The target is a HAD family hydrolase from Bacilli.

Target sequence: MTEIKNIIFDWDNTLFPFKEKYWELAHRQLFSEQLGPFTDQELNRFMEKYHEFDELLWPQVHQRKMTIEELREERLSLTIEYFDLKVDENYLTGFFKKFLNRLFELIEPDEQLIQNLKNLSKTTNLPY

Starting nanobody, numbered sequentially along the chain: QVQLQESGGGLVQAGGSLRLSCAVSGITFSLAKLYWYRQAPGKQRELVAIILASGVAAYADSAKGRFTISRDNTKNTVYLQMDNLKPEDTAVYYCNASGDFSHYWGQGTQVTVSS

The two are predicted to dock like this:
Amino acid sequence: MTEIKNIIFDWDNTLFPFKEKYWELAHRQLFSEQLGPFTDQELNRFMEKYHEFDELLWPQVHQRKMTIEELREERLSLTIEYFDLKVDENYLTGFFKKFLNRLFELIEPDEQLIQNLKNLSKTTNLPY
Amino acid sequence: QVQLQESGGGLVQAGGSLRLSCAVSGITFSLAKLYWYRQAPGKQRELVAIILASGVAAYADSAKGRFTISRDNTKNTVYLQMDNLKPEDTAVYYCNASGDFSHYWGQGTQVTVSS
Repeated sequence: MTEIKNIIFDWDNTLFPFKEKYWELAHRQLFSEQLGPFTDQELNRFMEKYHEFDELLWPQVHQRKMTIEELREERLSLTIEYFDLKVDENYLTGFFKKFLNRLFELIEPDEQLIQNLKNLSKTTNLPY
Repeated sequence: QVQLQESGGGLVQAGGSLRLSCAVSGITFSLAKLYWYRQAPGKQRELVAIILASGVAAYADSAKGRFTISRDNTKNTVYLQMDNLKPEDTAVYYCNASGDFSHYWGQGTQVTVSS
């Protein structure tokens, strides 16, 4: 499990459908649990703004004007502030660890994904 | 009490330039994140630019290459330099500041770009 956590932490785009599916779901679940309650529509608006700030900030990471760790914290704080939500002082700094743990909880029972990763080690083809 | 006051809007011909200013009081300006938003008639308010407390700036695609956000912490003022203006830039421009997980809005300044 630690090896898979390290791979996902590095955000390798080779697993694009995996990243989009479980990345989105893990964030939605955590935000609903920790910042909610949200209606579906409210959660969708929160996620849309979160993606907007993420996309806005990535060029700064690419240009080495900020670190990826700074981006992770800043996209969340910008979104929380946009919606005037209140969080405790440790929420921002602790979020990524909780996200990784939730992400791995979602991945572990996905036998098709695990099988696809095993097949990739043998054939190099993506099965989706 | 937090106050944000925009100025510098007006009427300009396409290809022209404007500089918007927003004076901010009632917060610790040097720690604030500062934003420019705009809202065209019949459209949703959209982000134009952000400048973080660190001085790192980021821009929406519609603003990249034409607009520059900057801050002067000695004057508690954020600026938006808008160059090569187009009619589609016509909107009310809003200053926004955030800190301690609260947002504060200015009343907006009208920018009108004639063809």

No binding was measured; every structure and effect described here is a prediction.

## Step 1: Position 98

Mutating nanobody serine 98 to isoleucine, in CDR3, was predicted to be strongly deleterious. Ser98 had hydrogen-bonded to target Glu81, and the variant could not be placed reliably on the target. The lost hydroxyl, the added bulk or both may have been responsible.

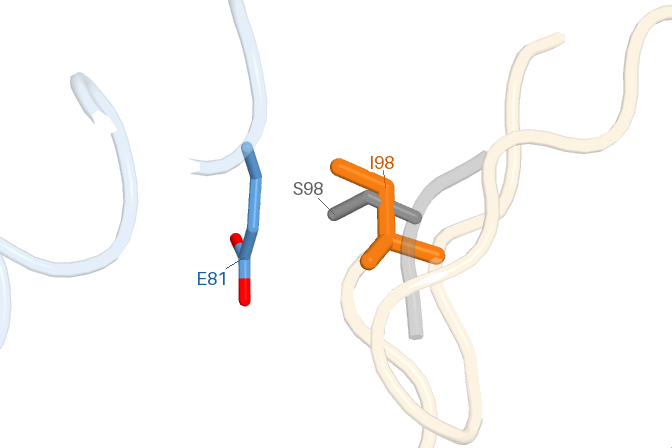
Serine 98 to isoleucine beside target Glu81, with the old side chain gray, the new one orange and the target blue. Throughout, dashed lines are the polar contacts of just the one model drawn; only those that persist from model to model count as bonds in the text.

## Step 2: Position 101

Phenylalanine 101 to tryptophan, in CDR3, raised predicted affinity and gave the new template. The indole kept the contacts with target Glu81, Val87 and Leu92, added Ser77, Ile80 and Lys86, and hydrogen-bonded to the Val87 backbone. The larger ring probably covered this partly hydrophobic patch more fully.

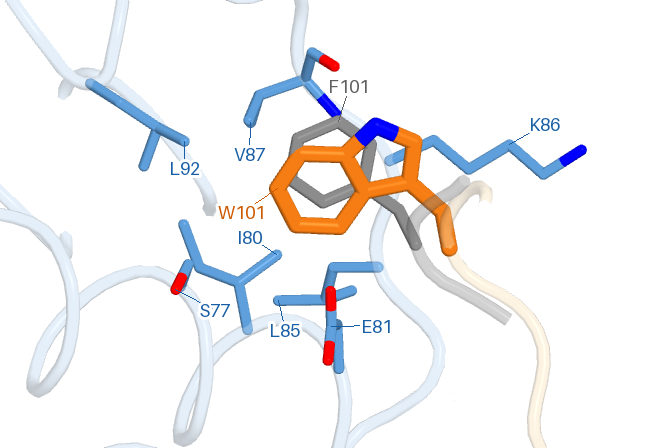
Phenylalanine 101 to tryptophan among target Ser77, Ile80, Glu81, Val87 and Leu92.

## Step 3: Positions 50, 52, 56 and 59

In CDR2, isoleucine 50 to arginine, leucine 52 to isoleucine, valine 56 to isoleucine and tyrosine 59 to histidine were together predicted to destabilize the complex severely. Ile50 had rested against target Leu56 and Leu78, Leu52 against target Glu74, and Val56 against target Gln60, while Tyr59 was peripheral. No credible binding mode remained. A charge between two leucines could have been costly, but no mutation was tested separately.

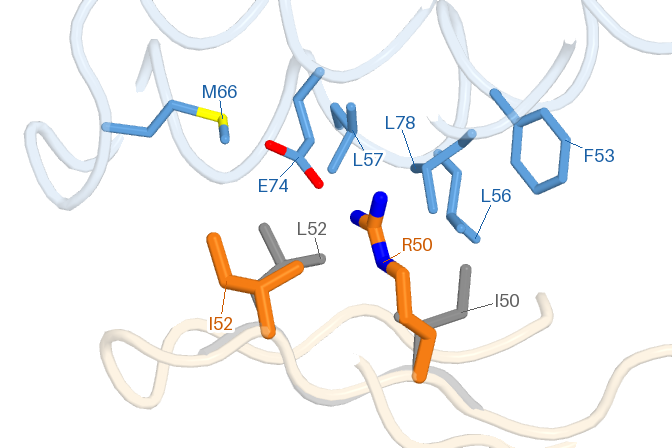
Isoleucine 50 to arginine and leucine 52 to isoleucine, superimposed on the template pose near target Leu56, Glu74 and Leu78.

## Step 4: Position 98

Serine 98 to alanine, in CDR3, was expected to hurt greatly. Alanine cannot make the side-chain hydrogen bond to target Glu81, and the nanobody's placement became uncertain. Since no bulk was added, the hydroxyl itself appeared to matter.

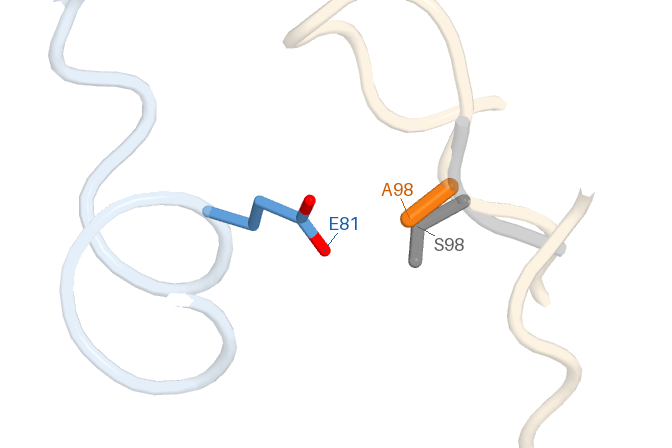
Serine 98 to alanine beside target Glu81.

## Step 5: Position 35

With tyrosine 35 to arginine, in CDR1, predicted affinity was far lower. The tyrosine ring had lain against target Leu78, whereas the variant had no well-defined orientation. A charged group was probably a poor partner for that nonpolar surface, despite the glutamates nearby.

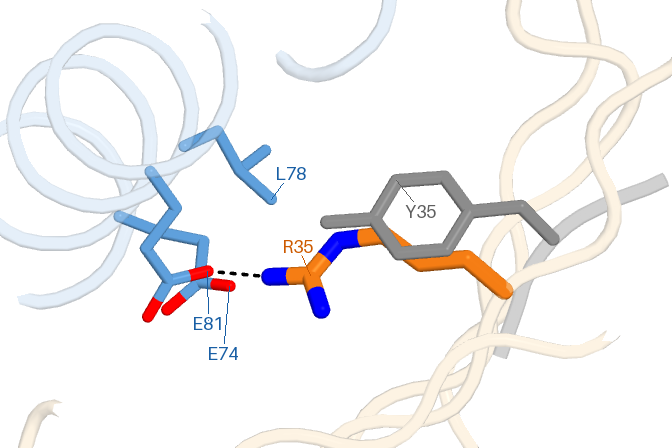
Tyrosine 35 to arginine near target Glu74, Leu78 and Glu81.

## Step 6: Position 101

Tryptophan 101 to glycine, in CDR3, was predicted to be highly deleterious. It removed the ring that contacted target Ile80, Val87, Leu92 and their neighbors, and no dependable complex emerged. Lost packing and a more flexible loop were both plausible causes.

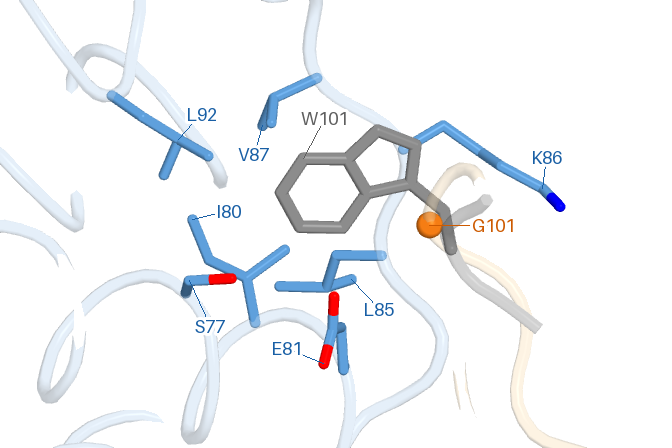
Tryptophan 101 to glycine among target Ile80, Glu81, Val87 and Leu92.

## Step 7: Positions 33, 35, 52 and 101

Lysine 33 to tyrosine and tyrosine 35 to methionine (CDR1), leucine 52 to methionine (CDR2) and tryptophan 101 to asparagine (CDR3) together lowered predicted affinity sharply. The variant could not be positioned with confidence. It lacked both the lysine that formed salt bridges with target Glu74 and Glu81 and the large indole, and it altered the side chains facing target Leu78 and Glu74. These effects could not be separated.

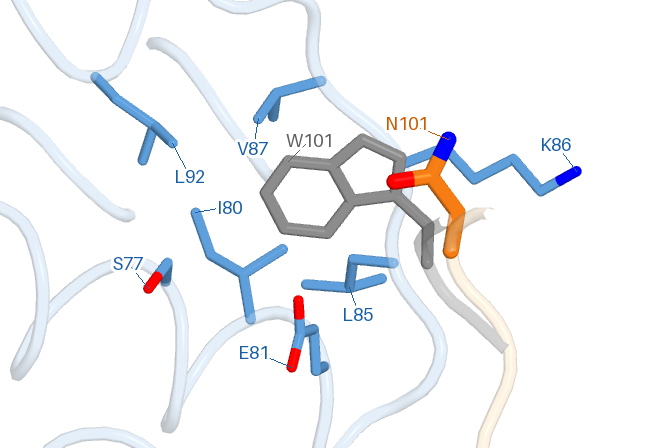
Tryptophan 101 to asparagine, superimposed on the template pose near target Ile80, Val87 and Leu92.

## Step 8: Position 98

Serine 98 to methionine, in CDR3, was predicted to destabilize the complex greatly, leaving its geometry unresolved. Like isoleucine and alanine, methionine offered target Glu81 no hydroxyl, which suggested that nonpolar packing could not replace the hydrogen bond.

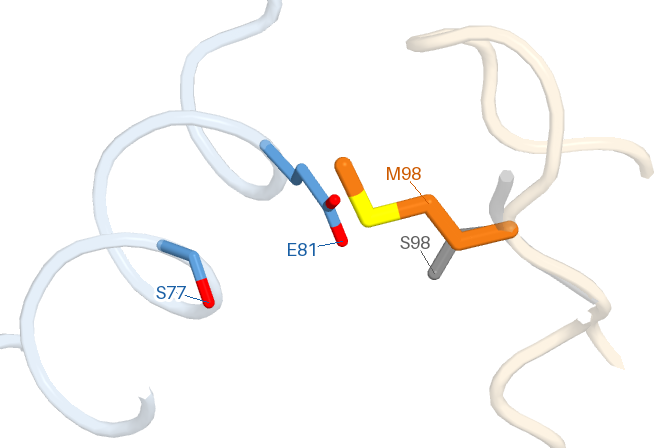
Serine 98 to methionine, superimposed on the template pose beside target Ser77 and Glu81.

## Step 9: Position 103

Histidine 103 to glutamine, in CDR3, was predicted to be beneficial and entered the template. Histidine had hydrogen-bonded to the backbone of target Glu81. Glutamine instead bonded to the backbone of target Tyr82 and lay against that residue, while its own backbone bonded to target Asp84. The flexible amide may have fitted the end of this helix better.

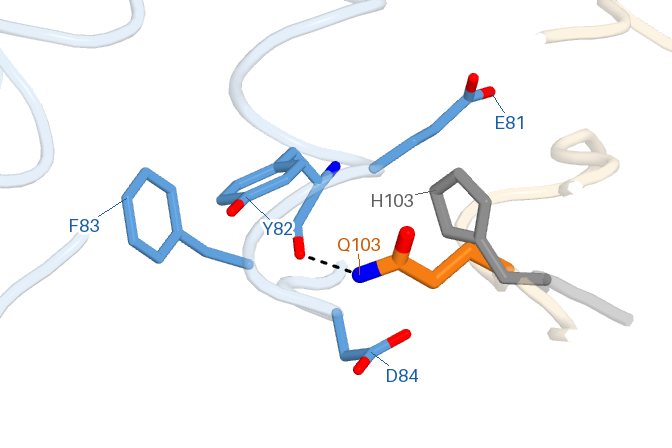
Histidine 103 to glutamine near target Glu81, Tyr82, Phe83 and Asp84.

## Step 10: Positions 35, 54, 98 and 102

Tyrosine 35 to phenylalanine (CDR1), serine 54 to arginine (CDR2), and serine 98 to threonine and serine 102 to threonine (CDR3) were jointly expected to help, and all were carried forward.

Arg54 formed a salt bridge with target Glu70, where serine had made no lasting contact. Phe35 still met target Leu78, Thr98 preserved the hydroxyl and its bond to target Glu81, and Thr102 had no consistent partner. Elsewhere, nanobody Tyr37 gained contact with target Tyr82, while Gln103 traded its packing there for further hydrogen bonds to target Glu81 and Asp84. Nanobody Lys33 and Leu52 lost contact with target Leu78. The new salt bridge may have contributed, but its effect was not isolated.

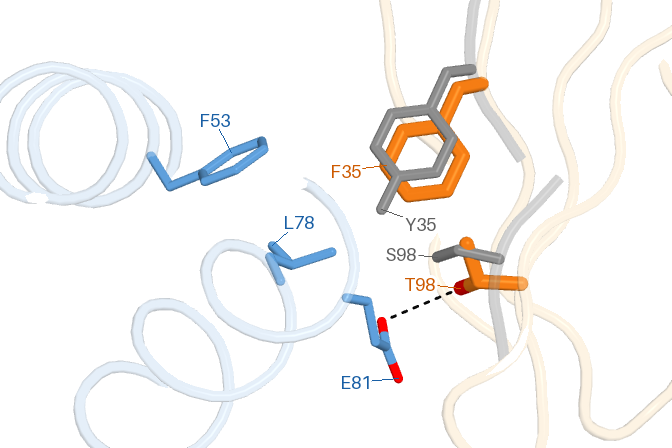
Tyrosine 35 to phenylalanine and serine 98 to threonine near target Phe53, Leu78 and Glu81.

## Step 11: Positions 58 and 98

Alanine 58 to aspartate (CDR2) with threonine 98 to serine (CDR3) gave much lower predicted affinity. Ala58 had touched target Leu56, and no reliable arrangement was found for the variant. Because Ser98 had bonded to target Glu81 in earlier templates, a carboxylate beside the leucine, on an already acidic surface, was the likelier cause, though it was not tested alone.

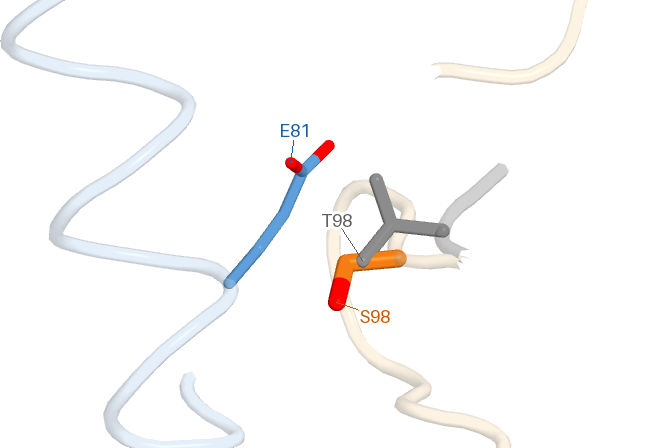
Threonine 98 to serine, superimposed on the template pose beside target Glu81.

## Step 12: Position 33

Lysine 33 to tyrosine, in CDR1, was expected to hurt severely. Lysine had formed salt bridges with target Glu74 and Glu81 and a hydrogen bond with target Ser77. The variant lacked a convincing binding mode, probably because a neutral ring could not balance the two carboxylates.

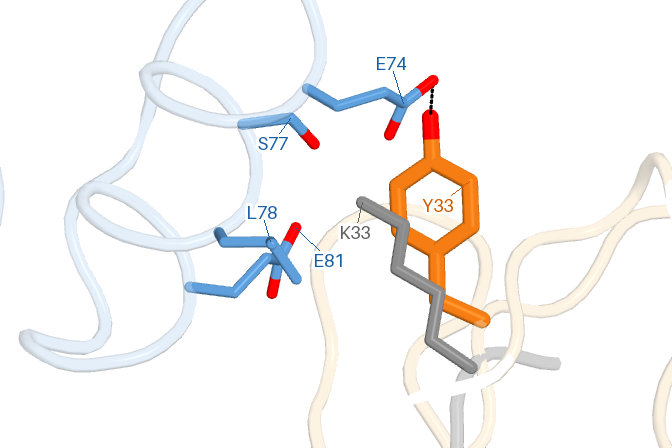
Lysine 33 to tyrosine near target Glu74, Ser77, Leu78 and Glu81.

## Step 13: Positions 33, 50, 58 and 101

The combination of lysine 33 to arginine (CDR1), isoleucine 50 to leucine and alanine 58 to proline (CDR2), and tryptophan 101 to phenylalanine (CDR3) was predicted to be deleterious and was not retained.

Arg33 kept the lysine's polar contacts and reached target Leu78, and Pro58 added target Gln60. However, Leu50 lost target Leu78, and Phe101 lost target Ser77 while gaining a backbone bond to target Glu81. Nanobody Ala57 and Gln103 lost hydrogen bonds, although Phe35 and Gln103 gained packing. The losses apparently outweighed the gains, but no single mutation could be blamed.

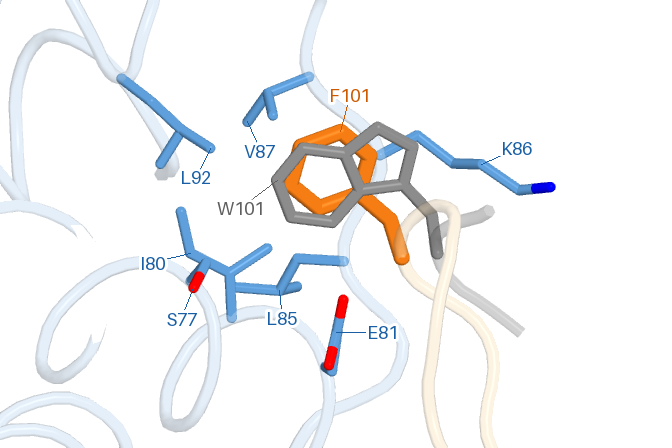
Tryptophan 101 to phenylalanine among target Ser77, Ile80, Glu81, Val87 and Leu92.

## Step 14: Positions 50 and 54

Isoleucine 50 to glycine and arginine 54 to proline, both in CDR2, were predicted to destabilize the complex strongly. The pair removed the side chains that covered target Leu56 and Leu78 and paired with target Glu70, and no trustworthy placement remained. Either substitution could also have distorted the loop.

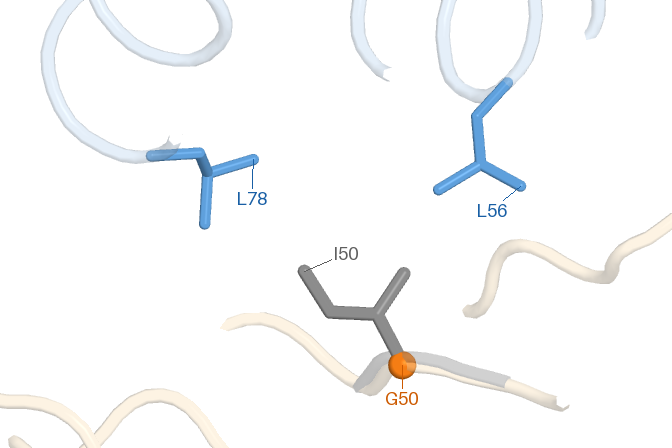
Isoleucine 50 to glycine, superimposed on the template pose near target Leu56 and Leu78.

## Step 15: Positions 35 and 59

Phenylalanine 35 to leucine (CDR1) and tyrosine 59 to asparagine (CDR2) were together predicted to stabilize the complex, and both joined the template. Leu35 contacted target Phe53 instead of Leu78, while Asn59, like tyrosine, only grazed target Leu56. Nanobody Lys33 regained target Leu78, Leu47 reached target Glu52, and the Asp100 backbone bonded to target Glu81. Nanobody Ala57 lost its bond to target Gln60, and Thr98 its packing against target Glu81. These mixed changes did not clearly explain the gain.

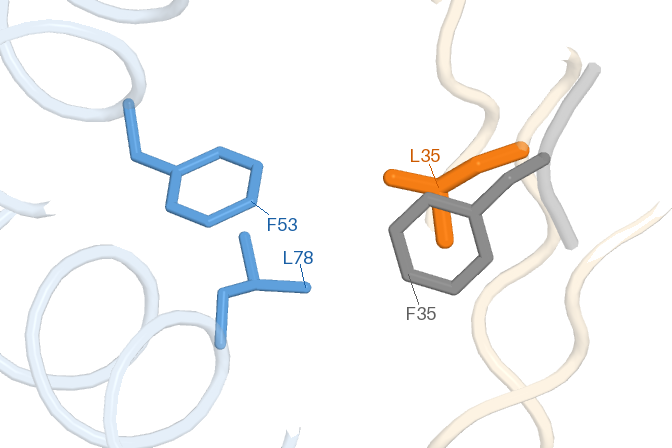
Phenylalanine 35 to leucine near target Phe53 and Leu78.

## Resulting design

The template from step 15 was the best design, with far higher predicted affinity than the starting nanobody. It carried the new residues Leu35, Arg54, Asn59, Thr98, Trp101, Thr102 and Gln103.

Final sequence: QVQLQESGGGLVQAGGSLRLSCAVSGITFSLAKLLWYRQAPGKQRELVAIILARGVAANADSAKGRFTISRDNTKNTVYLQMDNLKPEDTAVYYCNATGDWTQYWGQGTQVTVSS

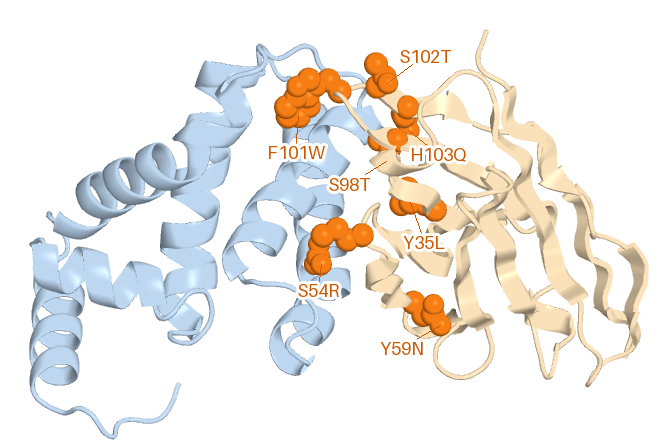
The final complex, with the target pale blue, the nanobody pale orange and side chains that differ from the start as orange spheres.

## What the predictions favored

Against the target's acidic helix, the predictions favored a positive charge at nanobody position 33, bridging target Glu74 and Glu81, and a small hydroxyl-bearing residue at 98, bonding to target Glu81. They preferred tryptophan at 101, over target Ile80, Val87 and Leu92, and glutamine at 103, by target Tyr82 and Asp84. Largely nonpolar side chains at 35, 50 and 58 suited target Phe53, Leu56 and Leu78. Arginine at 54, facing target Glu70, was favored only as part of a combination.

The predictions argued against nonpolar residues at nanobody position 98, tyrosine at 33, arginine at 35 and glycine at 101. Charge at 50 or 58, glycine at 50 and proline at 54 also appeared unfavorable, but only alongside other mutations.